Designing a minibinder for acyl carrier protein

A phenylalanine sits on a helix of this acyl carrier protein from Gammaproteobacteria, with other nonpolar side chains beside it and acidic ones farther out. This patch is the site for a helical minibinder of 88 residues. Every structure and binding outcome described here is computed, not measured.

Target sequence: MVNLDVIKKALEESGAAVDTEGLVLDKTFEEAGFDSLDMFNLFVELEQLTGHQVPDELIDELTSPAALIAYFSKLND

Starting binder: SSREERREILAELRKIKELLKEDKDITKEQVKRIISSEGFFILRRLYRMNDPAREFVRELFEKMKKKAAKDKDKELYREVKNQWRAIQ

Each mutant is made from the running best and compared with it, and every replacement is in the binder.

Does N50D help or hurt? The binder's Asn50 lies in a loop and just brushes target Ser36 and Asp60. The prediction is that it hurts. No reliable complex emerges, perhaps because a new negative charge is unwelcome near Asp60.

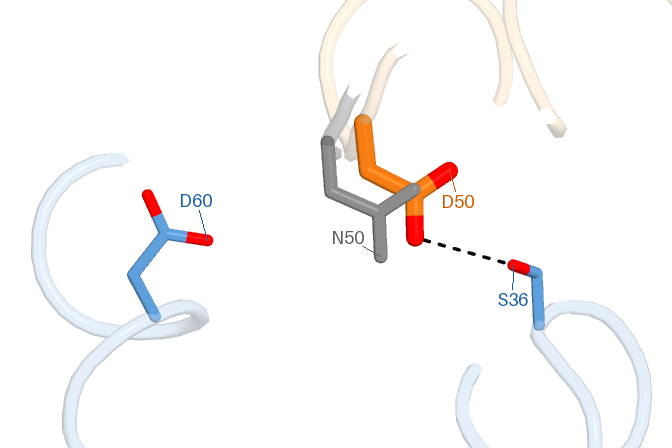
N50D is shown near target Ser36 and Asp60, with the old side chain gray, the new one orange and target residues blue. The close-ups each come from a single predicted structure, whose polar contacts are dashed; only those that persist from model to model count as bonds in the text.

Is R3L/I42R/R45Q predicted to bind less well than the running best? Arg3, on the binder's first helix, forms a salt bridge with target Glu45. On its third helix, Ile42 and Arg45 rest against target Phe40, and Arg45 also pairs with Glu47 and Asp56 and hydrogen-bonds to the backbone of Val54. Yes, it is predicted to bind less well. Its placement is uncertain, and either the lost salt bridges or the new charge beside Phe40 could be responsible.

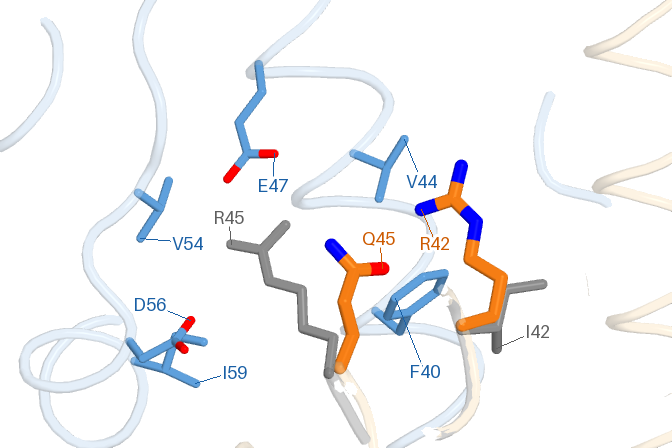
R45Q and I42R are overlaid on the earlier pose, with target Phe40, Glu47, Val54 and Asp56.

Does R7H/R14E/R45L weaken or strengthen the predicted grip? Binder Arg7 hydrogen-bonds to the backbone of target Glu13, Arg14 bridges Asp35 and Asp38 while lying against Leu37, and Arg45 has the contacts just described. The predicted grip weakens greatly, with no dependable pose. Placing a glutamate opposite two aspartates is a likely cause, though all three arginines go at once.

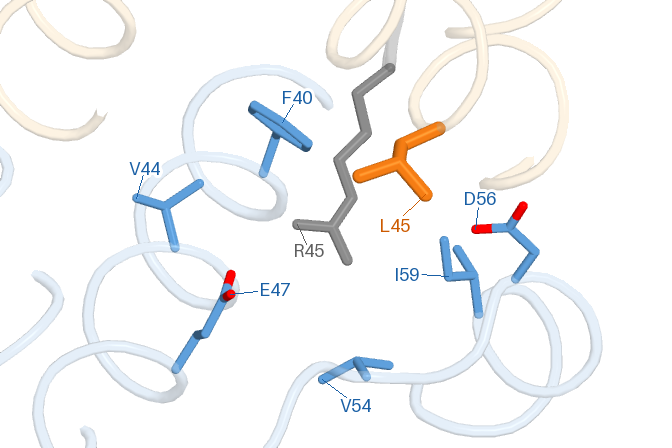
R45L is shown with target Phe40, Glu47, Val54 and Asp56.

Is M49Y a neutral change? Met49, on the binder's third helix, lies against target Ser36, Met39, Phe40 and Ile59. No, it is predicted to be highly beneficial, and this mutant becomes the running best. Tyr49 keeps those partners and also reaches Phe43, so its ring probably fills the nonpolar patch more completely. The first helix adjusts too: Arg3 exchanges target Glu45 for Gln48, Arg6 leaves Phe40 and Val44 and pairs with Glu47, and Arg7 meets Val44.

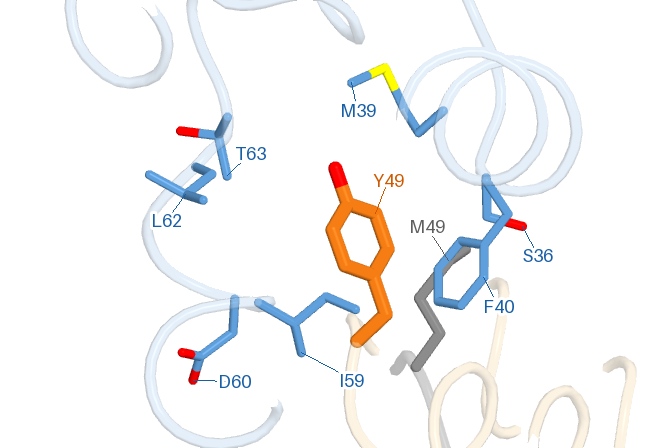
M49Y is shown among target Ser36, Met39, Phe40 and Ile59.

Would R3K/R6L/R14K be expected to mature affinity? Binder Arg3 now leans on target Val44 and Gln48, Arg6 pairs with Glu47, and Arg14 still holds Asp35, Asp38 and Leu37. No, predicted affinity erodes sharply, and the complex cannot be placed with confidence. Leucine cannot form Arg6's salt bridge, and the lysines preserve charge but not arginine's shape. Any of these might matter.

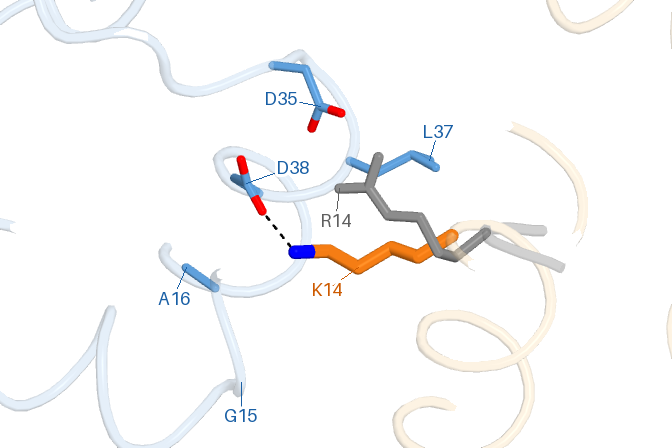
R14K is shown with target Asp35, Leu37 and Asp38.

How would you rate D25E/R45F/Y49R? Binder Asp25, in a loop, has no lasting target contact. Arg45 lies along Phe40 and Ile59 and bonds to Asp56 and the Val54 backbone, while Tyr49 covers the nonpolar patch. By prediction, it is very harmful. The binder shifts, and Arg14 loses target Asp35. Glu25 remains out of contact, Phe45 meets Phe40, Asp56 and Ile59, and Arg49 bonds to Ser36 and Asp60. Those polar links plausibly fail to repay the loss of the tyrosine's nonpolar contacts.

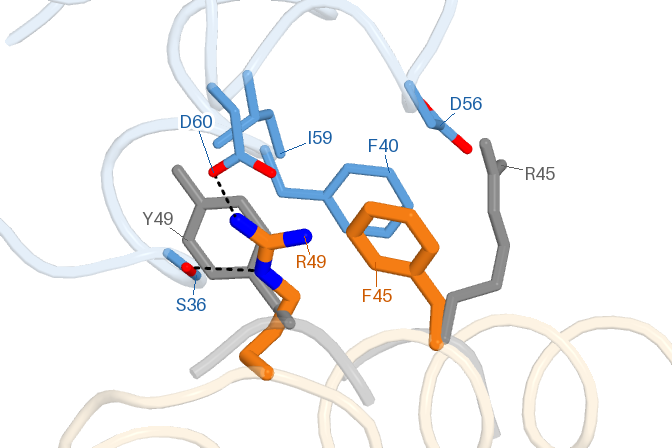
Y49R and R45F are shown with target Ser36, Phe40, Asp56, Ile59 and Asp60, the old binder overlaid on the new pose.

Does R14K alone help or hurt? This replacement concerns only the arginine that spans target Asp35 and Asp38 beside Leu37. In the model it hurts badly, leaving no trustworthy pose. Positive charge alone seems insufficient here. Arginine's broad guanidinium group can probably engage both carboxylates in a way that lysine's single amine cannot. This replacement could also account for the earlier result with R3K/R6L/R14K.

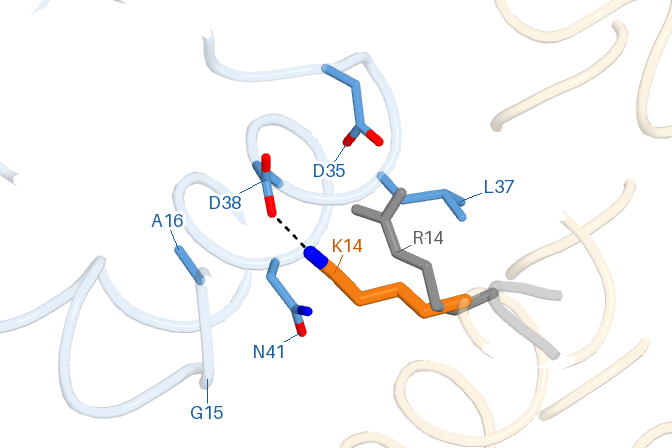
R14K is shown beside target Asp35, Leu37, Asp38 and Asn41.

Is N50V expected to bind less well than the running best? Binder Asn50 now grazes target Glu30 and Ser36. Yes, the computed binding is much poorer, with no settled placement. Such faint contacts do not explain it. Since both aspartate and valine fare worse, asparagine may help shape the binder's loop.

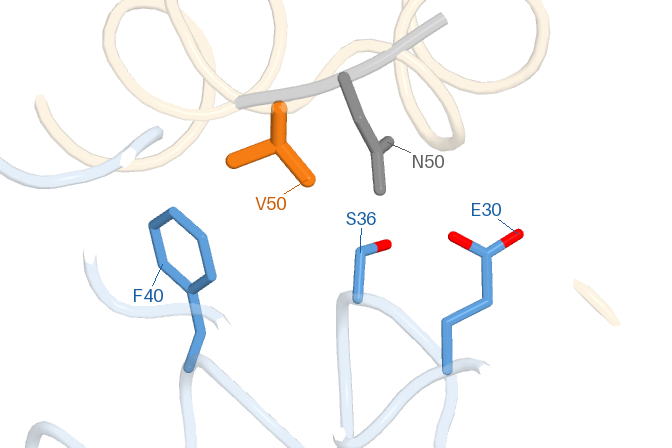
N50V is overlaid on the earlier pose, near target Glu30, Ser36 and Phe40.

Does R7Y/L13M/L46E weaken or strengthen the modelled grip? Binder Arg7 touches target Val44, pairs with Glu45 and hydrogen-bonds to Gln48. Leu13 meets Leu37, and Leu46 nestles against Ser36, Leu37 and Phe40. The grip is expected to weaken considerably, and no convincing complex forms. Burying a carboxylate at position 46 looks costly, although the other two replacements may contribute.

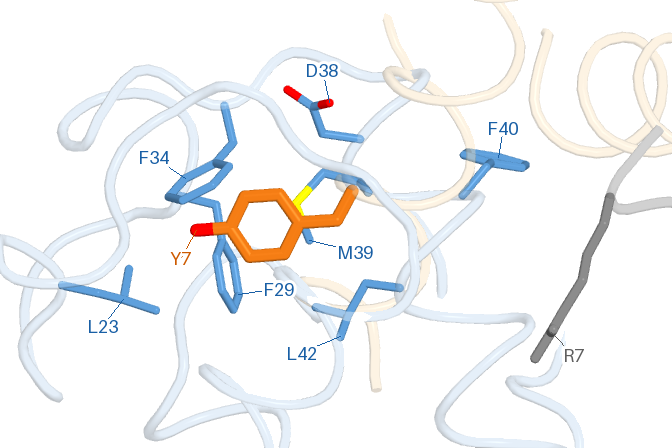
R7Y is overlaid on the earlier pose, with target residues including Phe29, Phe34, Met39 and Phe40.

Is L10S/L13W/Y49W neutral? Binder Leu10 contacts target Phe40 and Asn41, Leu13 contacts Leu37, and Tyr49 sits among Ser36, Met39, Phe40, Phe43 and Ile59. No, it is predicted to be severely detrimental, and the pose is unresolved. Serine removes nonpolar surface and the tryptophans may crowd the interface, but their effects cannot be separated.

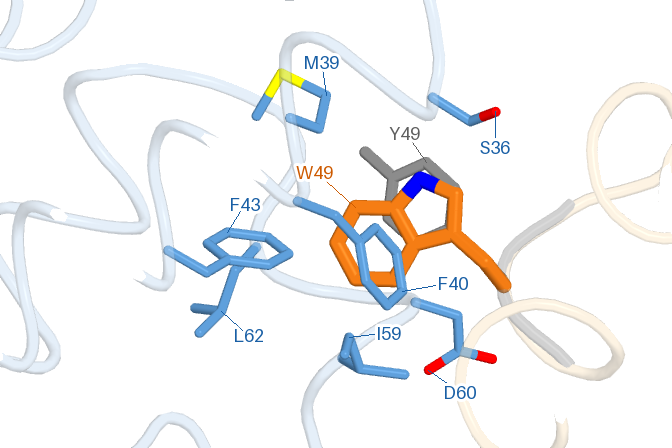
Y49W is overlaid on the earlier pose, among target Met39, Phe40, Phe43 and Ile59.

Would L46F be predicted to mature affinity? The binder's Leu46 fits against target Ser36, Leu37 and Phe40. No, modelled affinity falls steeply, and the binder finds no clear position. Phenylalanine is also nonpolar, so shape is the likely problem: a wide, rigid ring may not fit where leucine does.

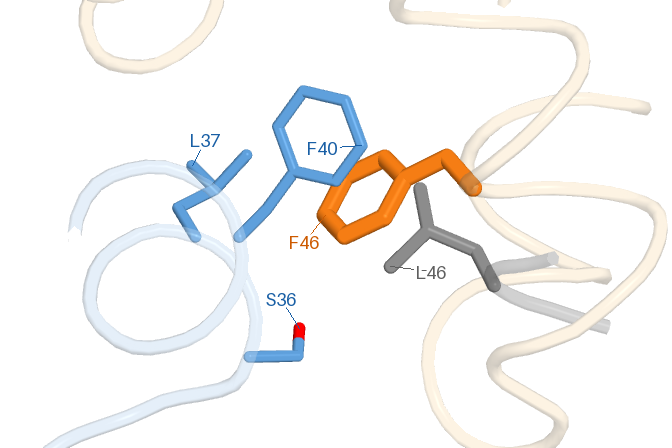
L46F is shown against target Ser36, Leu37 and Phe40.

How would you rate K17M? Lys17, on the binder's first helix, forms a salt bridge with target Asp35. The prediction rates it strongly harmful. Met17 settles against Leu37, and a contact with target Val44 passes from binder Arg7 to Arg6. The added nonpolar contact apparently does not make up for the missing charge pair.

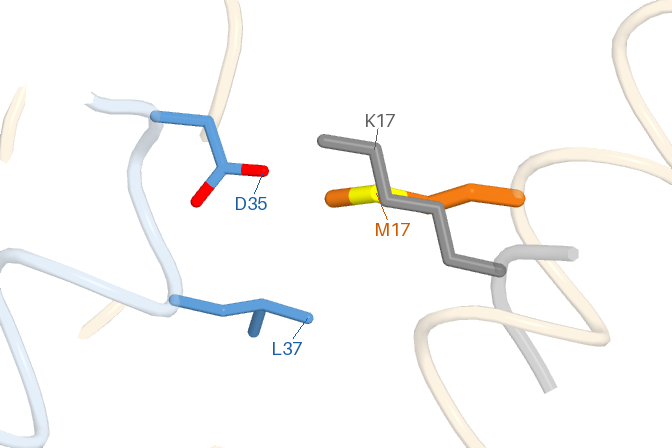
K17M is shown with target Asp35 and Leu37.

Does L10V/S36T/R45F help or hurt? Binder Leu10 touches target Phe40 and Asn41, and the binder's own Ser36 lies in a loop without steady target contact. Arg45 still contacts Phe40, Val54, Asp56 and Ile59. It is predicted to help, and all three replacements pass into the running best. The pose shifts, with Val10 against target Leu37 and Phe40, Phe45 against Met39, Phe40, Phe43 and Ile59, and Thr36 still out of contact. Binder Arg3 regains target Glu45, while Arg6 trades Glu47 for Phe40. A larger nonpolar core may explain the gain, though no single replacement can be credited. R45F also appeared alongside Y49R, which suggests that its worth depends on its neighbors.

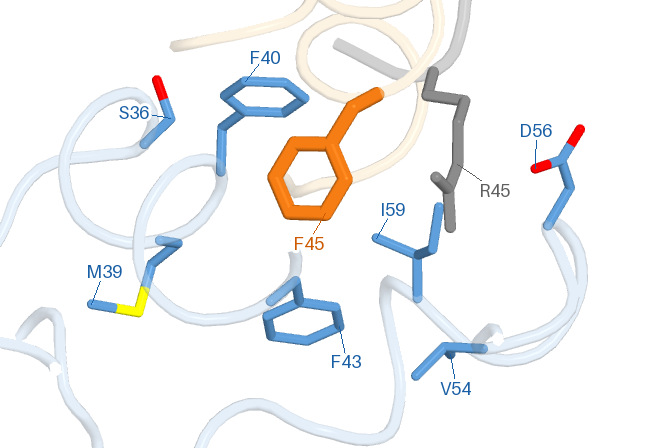
R45F is shown among target Met39, Phe40, Phe43 and Ile59.

Is L13V/R14Q/E38G predicted to bind less well than the running best? Binder Leu13 and Arg14 both touch target Leu37, with Arg14 also bridging Asp35 and Asp38. Glu38, on the binder's third helix, has no regular partner on the target. Yes, far less well by prediction, and without a credible pose. Glutamine cannot form the salt bridges, which fits the other losses at position 14, though the shorter valine and a glycine within a helix may add to the cost.

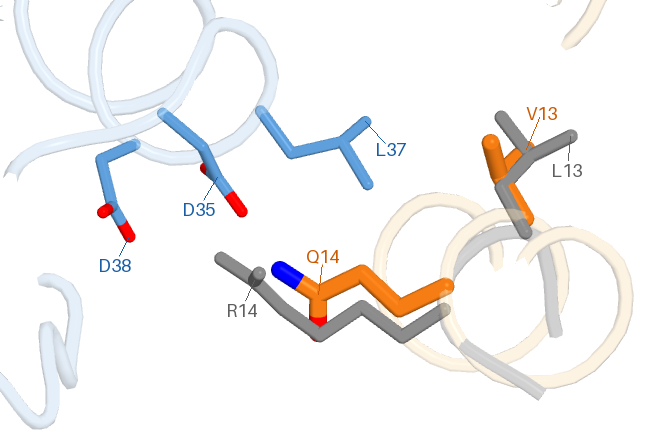
R14Q and L13V are overlaid on the earlier pose, with target Asp35, Leu37 and Asp38.

Does R3E/K17A/R48D weaken or strengthen the predicted grip? Binder Arg3 bonds to target Glu45 and Gln48, Lys17 is now only just in reach of Asp35, and Arg48 pairs with Asp56 while lying along Ile59. The computed grip is far weaker, and the placement is unreliable. Three positive charges disappear and two negative ones arrive opposite target acids, so repulsion is a reasonable explanation.

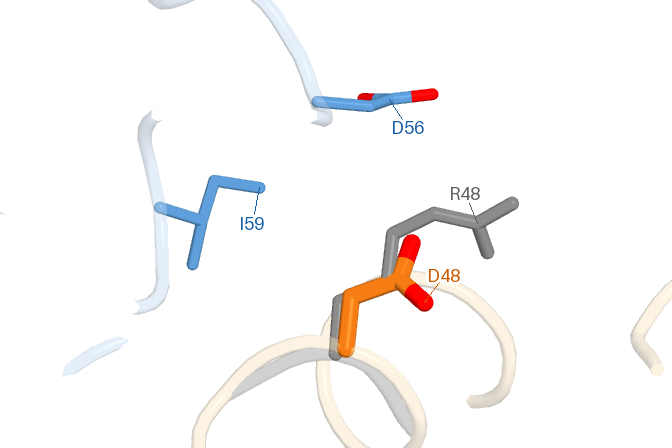
R48D is shown with target Asp56 and Ile59.

Is A53G neutral? Ala53, on the binder's fourth helix, only skims target Ser36. No, it is predicted to be beneficial, and it is carried forward. Gly53 makes the same faint contact, while binder Tyr49 regains target Phe43 and binder Phe41 leaves target Phe40. Removing a methyl group may let the tyrosine settle, but the contacts offer no firm explanation.

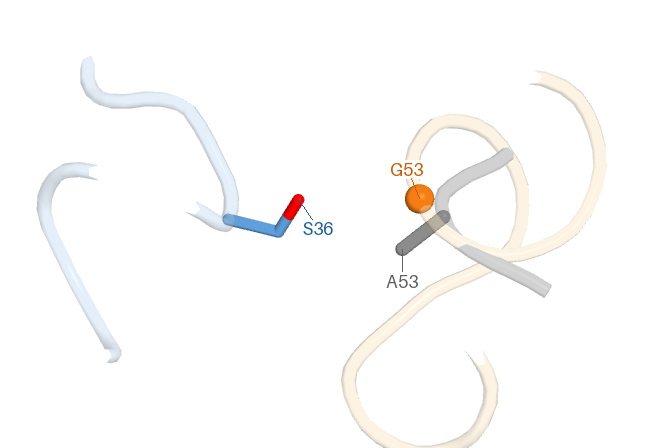
A53G is shown near target Ser36.

This mutant is the best design overall. It carries L10V/S36T/R45F/M49Y/A53G, has a confidently modelled interface and is predicted to bind far better than the starting binder.

Final binder: SSREERREIVAELRKIKELLKEDKDITKEQVKRIITSEGFFILRFLYRYNDPGREFVRELFEKMKKKAAKDKDKELYREVKNQWRAIQ

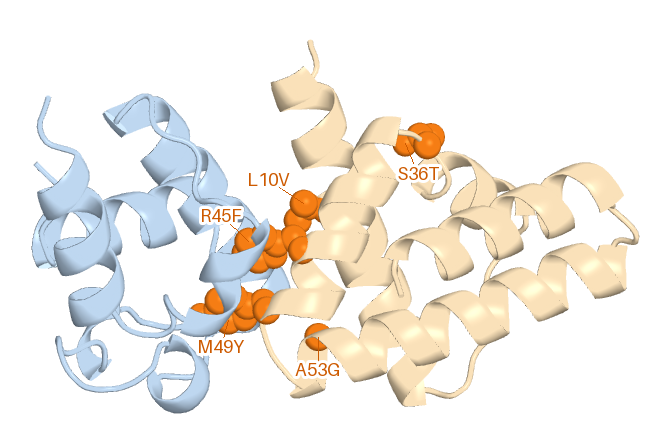
The final complex is shown with the target pale blue, the binder pale orange and the side chains that differ from the start as orange spheres.

The predictions favor a closely fitted nonpolar center. Binder Tyr49 and Phe45 cover target Met39, Phe43 and Ile59, with the clearest evidence supporting the tyrosine. Val10, Leu13, Ile42 and Leu46 supply aliphatic contacts around target Leu37 and Phe40.

Around that center, the predictions favor positive side chains facing the target's acids: Arg14 at Asp35 and Asp38, Lys17 at Asp35, Arg3 at Glu45, and Arg44 and Arg48 at Asp56. They also favor asparagine at binder position 50 and glycine at 53. They argue against lysine at 14, methionine at 17, phenylalanine at 46 and, less directly, new acidic residues facing this already acidic target.